# A nanobody at the surface of a DinI-like protein

The target was the DinI-like protein Z3305/ECs2939 from prophage CP-933V of Escherichia coli O157:H7.

Target sequence: MRVEICIAKEKITKMPNGAVDALKEELTRRISKRYDDVEVIVKATSNDGLSVTRTADKDSAKTFVQETLKDTWESADEWFVR

Starting nanobody (VHH, 120 residues): QVQLVESGGGLVQAGGSLRLSCAASGFSFRPWYMGWYRQAPGKQRELVAAIIIPGGTEYADFVEGRFTISRGNAKNTVYLQMNSLSVEDTAVYYCATQDLLSEDGGSFYWGQGTQVTVSS

Folding the sequences together gives this model.
Amino acid sequence: MRVEICIAKEKITKMPNGAVDALKEELTRRISKRYDDVEVIVKATSNDGLSVTRTADKDSAKTFVQETLKDTWESADEWFVR
Amino acid sequence: QVQLVESGGGLVQAGGSLRLSCAASGFSFRPWYMGWYRQAPGKQRELVAAIIIPGGTEYADFVEGRFTISRGNAKNTVYLQMNSLSVEDTAVYYCATQDLLSEDGGSFYWGQGTQVTVSS
């Protein structure tokens, strides 16, 4: 399963150093509890976006990834120390 | 739909303190940015302080250590503790937030503002 998270460049430049890598690692850890062969990619782009590919049930997988991202973001003080 | 409600503004003497609160509701995503801006009459809206998730804070230079931004225990409330206030701090203070991923090309949300007036 491949998860691609596109974050606007303006937002990325304001984030603390190491935040993007830490997000990628924590999301990989949480998503891997349910899905095999998980690759998480976080990109700086012109527009925000979320895509889930390389899975048979894209709609269910995308919903799970969206909920997982929300839960992960709400608990950032657990996985990111500046 | 996201709603932001500011409170805690008012009239205070120079050297005094105020604590502003912003309560947020209706989030579909965890915001990556929660902040306070201010606007005095005839001036542009300017950043005062912001929390950048994960783990960052920013303060405008004019704050000079007098203000502290923080989050409440419920994580949907943001506070601005303002100490050593001066007449130059008189403005309408706005709470602002932005979602990490904007689905509709502009999920930057603003409250209605709360007036802070500092008398000499």

The site brought together the target's helical residues Lys11, Lys14, Leu69 and Trp73, strand residues Ile5 and Ile7, and loop residues such as Met15 and Asp48. All three of the binder's CDR loops reached it. Numbering here runs sequentially along each chain and follows no antibody scheme.

Every structure was predicted and every outcome came from scoring that prediction, with nothing measured. Each variant was built on the best design so far, the incumbent, and compared with it.

## The CDR3 leucines and the edge of CDR1

The first variant combined Gly56Met with Leu101Tyr in the binder and scored far below the starting design. Gly56 had only grazed the target's Pro16 and Arg82, while Leu101 had rested against Ile5 and Asp48. Either larger side chain may have crowded the interface, but the complex could not be modelled reliably.

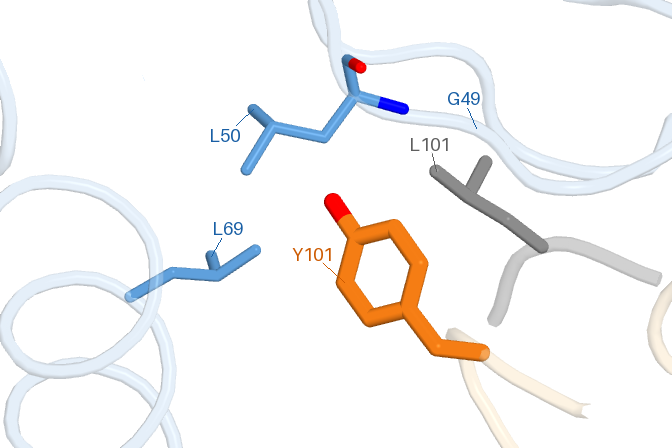
Leu101Tyr near target Gly49, Leu50 and Leu69, with the old binder laid onto the new pose, the old side chain gray, the new one orange and target residues blue. Each close-up shows one of several predicted models, with close polar atoms joined by dashes; the discussion ignores those that don't recur across predictions.

Phe29Leu left the modelled interface about as good as before, and the incumbent stayed. In CDR1, the phenylalanine had found no steady partner, and the leucine merely brushed the target's Lys70 and Glu74. Neither hydrophobic side chain seemed to contribute much in this setting.

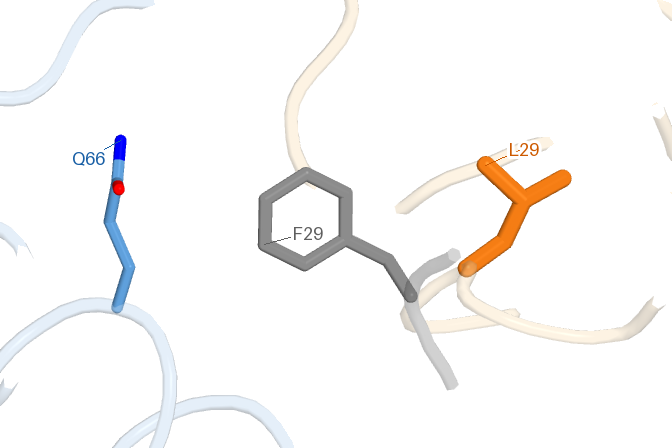
Phe29Leu beside the target's Gln66.

Leu100Met with Ser102Tyr was predicted to impair binding severely. Leu100 had nestled against the target's Ile7, Leu69 and Trp73, and backbone hydrogen bonds had tied it to Lys11 and Ser102 to Asp48. No dependable arrangement emerged for the variant. Losing leucine's branched shape or adding a bulky ring could have unsettled CDR3.

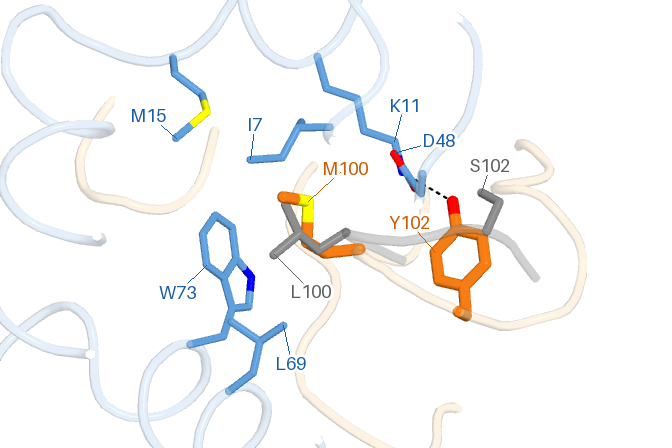
Leu100Met and Ser102Tyr with target Ile7, Lys11, Asp48, Leu69 and Trp73.

## CDR1 and CDR2 around the target's Lys14 and Trp73

With Trp32Ser and Ile52Glu, the modelled interface deteriorated sharply. The binder's Trp32 had spanned the target's Lys11, Lys14, Met15 and Trp73, with Ile52 also leaning on Lys14. The variant's placement was uncertain. Both changes removed nonpolar surface, a plausible cost because lysines offer hydrocarbon stems for packing as well as charged tips.

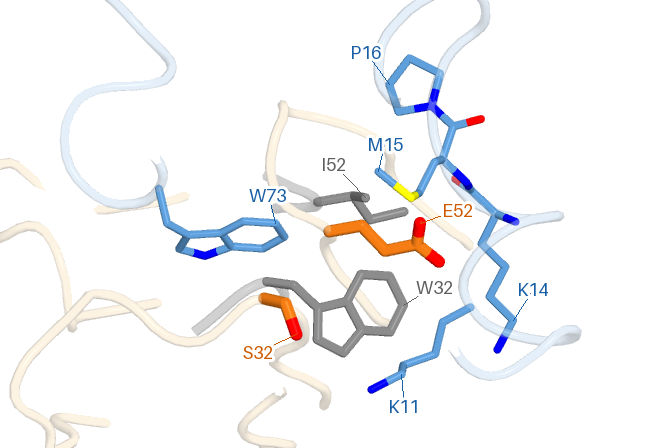
Trp32Ser and Ile52Glu among target Lys11, Lys14, Met15 and Trp73.

Pro54Phe scored below the incumbent. This CDR2 proline had sat among the target's Ala19, Trp73, Trp79 and Phe80, whereas the phenylalanine gave no trustworthy complex. Hydrophobicity alone was apparently insufficient, and proline's compact ring or its restraint of the backbone may have mattered.

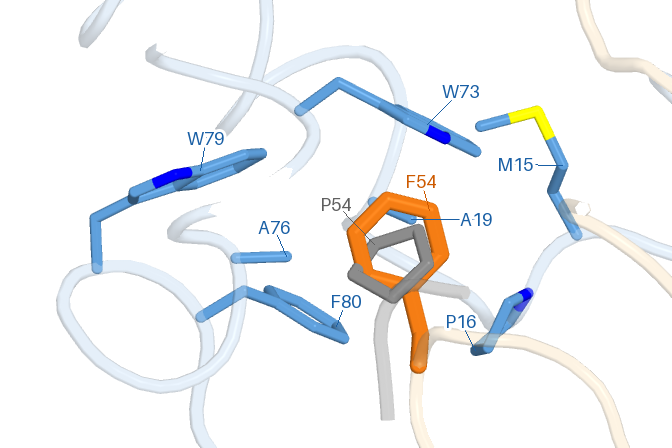
Pro54Phe with target Ala19, Trp73, Trp79 and Phe80.

Ile52Tyr was expected to leave affinity essentially unchanged and was not kept. Tyrosine lay against the target's Lys14 just as isoleucine had, suggesting that either a ring or an aliphatic chain could cover that lysine. Elsewhere, some contacts formed while others lapsed.

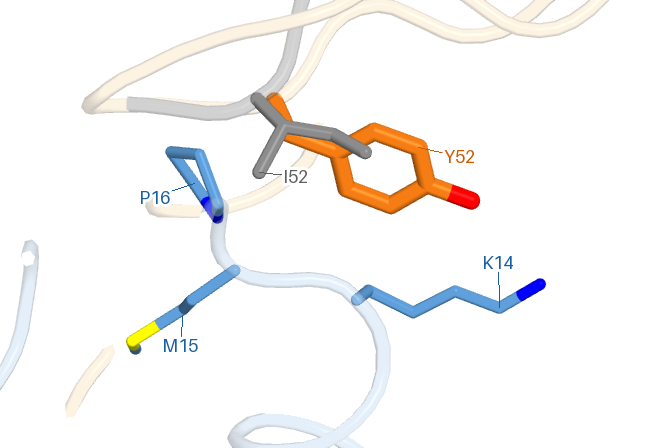
Ile52Tyr next to target Lys14, Met15 and Pro16.

Arg30Ala together with Trp32Phe scored slightly above the incumbent, and both were carried forward. Arg30 had only skimmed the target's Lys70 and Trp73, whereas Ala30 settled onto Trp73. Phe32 retained the tryptophan's partners. Removing a long, positive side chain near Lys70 may have helped, although this pairing could not assign the credit.

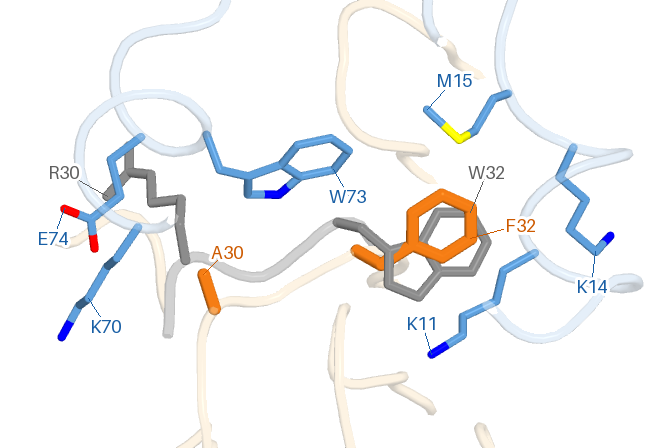
Arg30Ala and Trp32Phe with target Lys11, Lys14, Met15, Lys70 and Trp73.

## The CDR3 backbone and the target's hydrophobic patches

Ser102His was predicted to impair binding slightly. The backbone hydrogen bond to the target's Asp48 survived, as it could without help from the serine side chain, and some packing was even added elsewhere. The contacts did not explain the small loss.

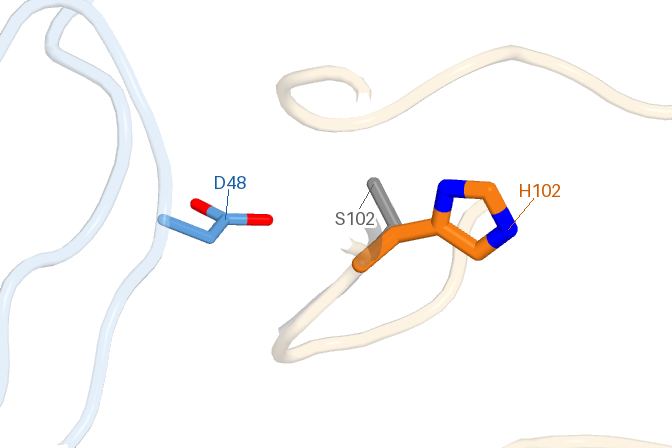
Ser102His beside the target's Asp48.

The modelled interface deteriorated when Pro54Trp was paired with Gln98Tyr. Tyr98 kept glutamine's contact with the target's Lys11. Trp54 gave up Phe80 but reached Met15, Leu23, Ala76 and Trp79, and made hydrogen bonds to Trp73 and Arg82. A broader footprint was thus no guarantee of progress. As with Pro54Phe, a large ring may have cost the loop its preferred shape, though Tyr98 could have contributed.

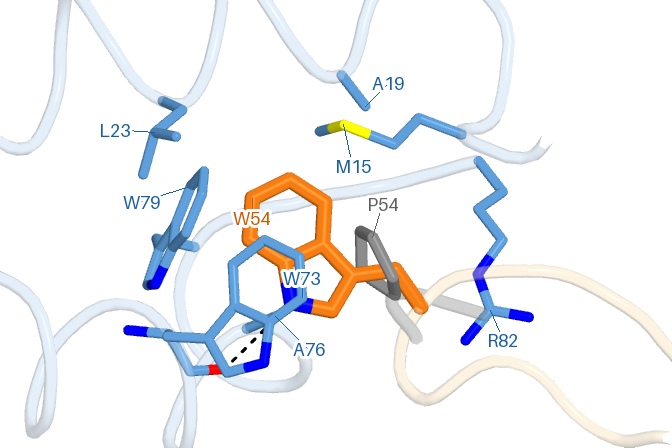
Pro54Trp among target Met15, Leu23, Trp73, Trp79 and Arg82.

Phe32Asp with Ser102His was expected to reduce affinity greatly. Phe32 had lain among the target's Lys11, Lys14, Met15 and Trp73, and the variant could not be placed with confidence. Because histidine alone had cost little, aspartate was the likelier cause. Despite the nearby lysines, a short acid seemed a poor substitute for an aromatic face.

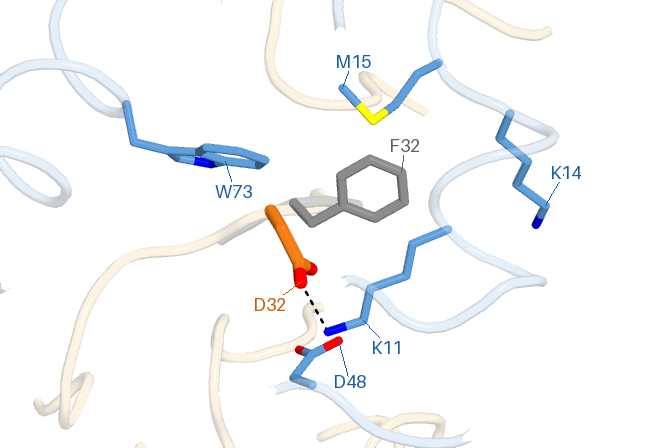
Phe32Asp with target Lys11, Lys14, Met15 and Trp73.

## Side chains facing the target's helix from Gln66 to Glu74

Phe29Tyr with Ile53Thr was predicted to improve binding, and this variant became the incumbent. Phe29 had by then been touching the target's Leu69 and Lys70. Tyr29 lay against Leu50, Gln66 and Leu69 and formed a hydrogen bond to Gln66, while Thr53 simply kept isoleucine's contact with Trp73. A ring bearing a hydroxyl plausibly suited this partly polar patch, though the pair alone did not separate the two effects.

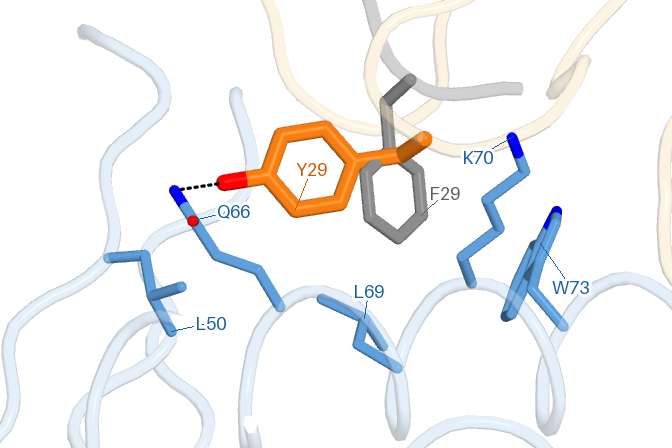
Phe29Tyr with target Leu50, Gln66, Leu69 and Lys70.

Phe32Pro and Tyr33Glu together scored far below the new incumbent. Phe32 had covered the target's Lys11, Lys14 and Met15, while Tyr33 had scarcely reached Lys14. No reliable complex remained to inspect. Proline removed the aromatic ring and may have bent CDR1, and the added charge next door could also have interfered.

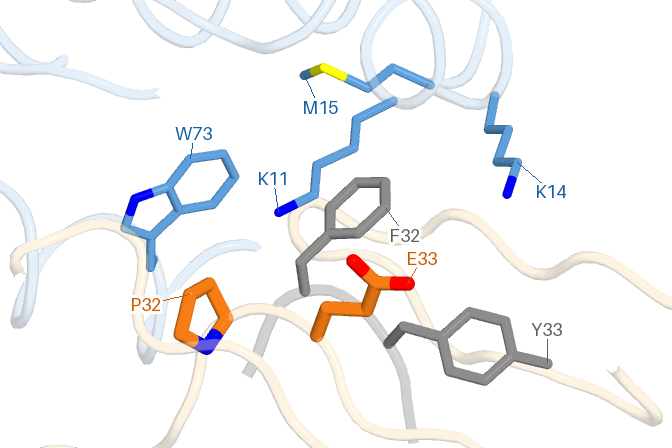
Phe32Pro and Tyr33Glu near target Lys11, Lys14, Met15 and Trp73.

Leu100Phe with Ser102Tyr was expected to reduce affinity. Phe100 preserved leucine's contacts with the target's Leu69 and Trp73 and added Ile7, and both positions held their backbone hydrogen bonds. In the framework, Lys75 lost its salt bridge to the target's Glu74 as Arg71 gained one to Asp77. These contacts offered no clear cause, although every variant that enlarged Ser102 had fared worse.

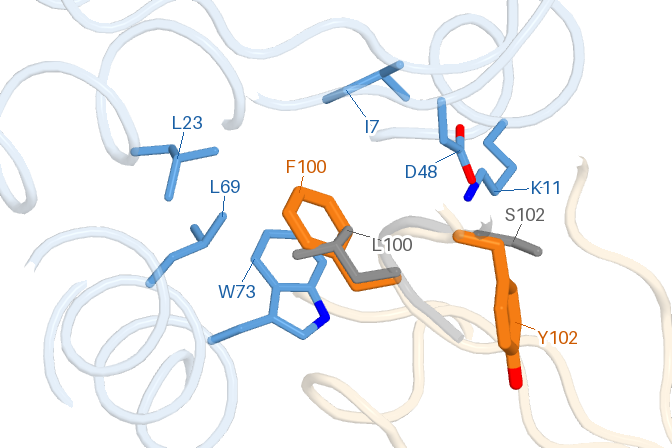
Leu100Phe and Ser102Tyr with target Ile7, Lys11, Asp48, Leu69 and Trp73.

Under Tyr29Ser and Gly56Gln, the modelled interface deteriorated. Serine only grazed the target's Lys70, giving up tyrosine's packing against Leu50, Gln66 and Leu69 and its hydrogen bond to Gln66. Gln56 picked up a contact with the target's Pro16. Loss of the tyrosine's reach was a reasonable explanation, but replacing a flexible glycine may have carried its own cost.

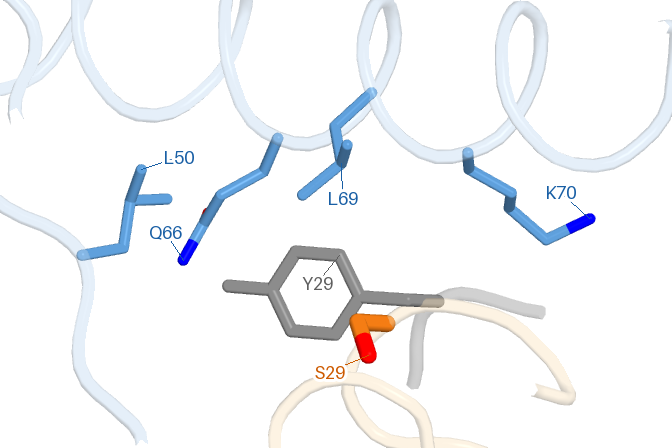
Tyr29Ser with target Leu50, Gln66, Leu69 and Lys70.

## The loops around the target's Met15 and Trp73

Phe32Trp, a return to the starting residue, scored far above the incumbent and replaced it. Tryptophan kept the contacts with the target's Lys11, Lys14 and Met15 and also reached Trp73, which Phe32 had ceased to touch. The binder's Ile52 gained Met15, Glu58 formed a salt bridge with Lys14, and Tyr29 made a backbone hydrogen bond to Lys70. The larger ring may have seated both loops better. In hindsight, the earlier slight gain perhaps owed more to Arg30Ala than to Trp32Phe, though the surrounding sequence had since changed.

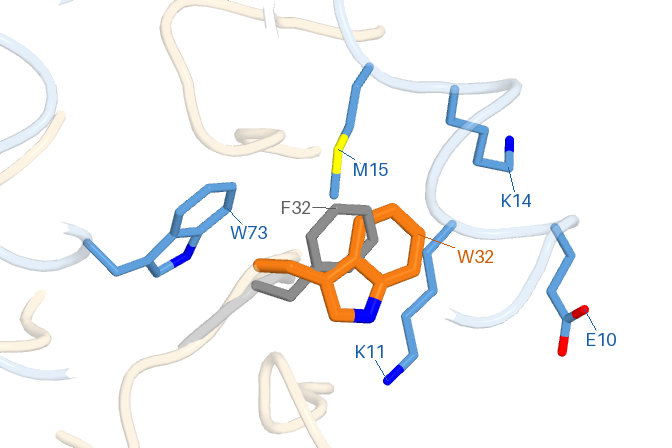
Phe32Trp among target Glu10, Lys11, Lys14, Met15 and Trp73.

Thr53Ile, another reversal, scored about level with the incumbent, so threonine stayed. Both of these branched side chains rested on the target's Trp73, and the hydroxyl appeared dispensable. This strengthened the inference that Phe29Tyr had supplied the gain when positions 29 and 53 changed together.

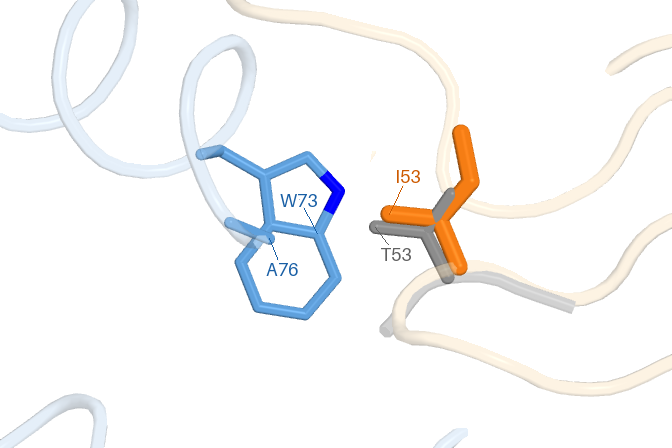
Thr53Ile beside target Trp73 and Ala76.

Ala30Gly with Leu101Ile made little difference to predicted binding and was not adopted. Glycine loosened alanine's contact with the target's Trp73 and Glu74, while Ile101 kept Asp48 and traded Ile5 and Leu69 for Gly49. The binder's Trp32 also lost Met15 and Trp73. The contacts did not explain this tolerance, which cautioned against tracing tryptophan's advantage to any single partner.

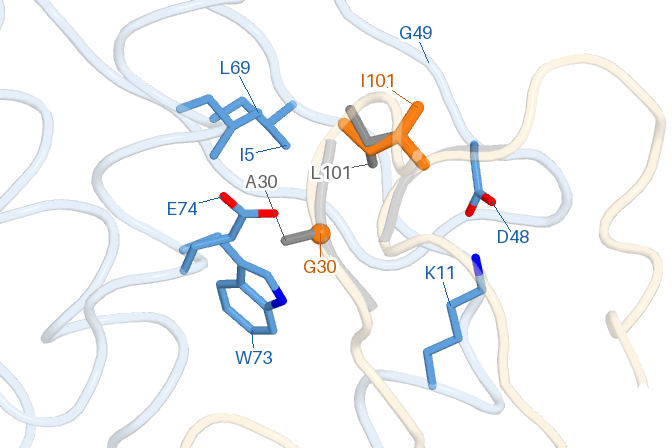
Ala30Gly and Leu101Ile with target Ile5, Asp48, Gly49, Leu69, Trp73 and Glu74.

## The whole interface

The best design was the incumbent established by Phe32Trp. It scored far above the start, had a confidently predicted interface, and differed from the starting sequence by Phe29Tyr, Arg30Ala and Ile53Thr.

Final sequence: QVQLVESGGGLVQAGGSLRLSCAASGFSYAPWYMGWYRQAPGKQRELVAAIITPGGTEYADFVEGRFTISRGNAKNTVYLQMNSLSVEDTAVYYCATQDLLSEDGGSFYWGQGTQVTVSS

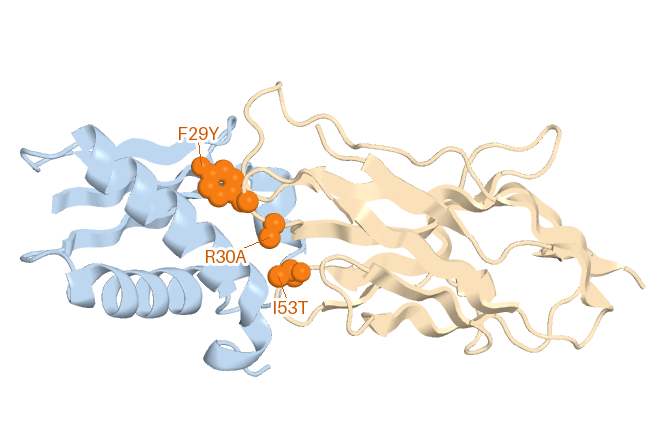
The whole final complex, with the target pale blue, the binder pale orange and the side chains that differ from the start as orange spheres.

The predictions favored a binder with aromatic anchors in CDR1: tryptophan at position 32, across the target's Lys11, Lys14, Met15 and Trp73, and tyrosine at 29, against Gln66 and Leu69. They also favored a small residue at 30 and a compact proline at 54. In CDR3, the preferred arrangement kept Leu100 on the target's Leu69 and Trp73, a small serine at 102, and backbone hydrogen bonds to Lys11 and Asp48.

There was latitude at binder position 52 for isoleucine or tyrosine, at 53 for threonine or isoleucine, and apparently at 101 for leucine or isoleucine. The predictions argued against nonaromatic residues at 32 and aromatic rings at 54 or 102. Replacing Gly56 or Leu100, or putting tyrosine at 101, also looked unfavorable, though only paired changes tested them. Overall, the modelled target rewarded aromatic bulk at the CDR1 anchors, while added bulk elsewhere brought no gain even when it made more contacts.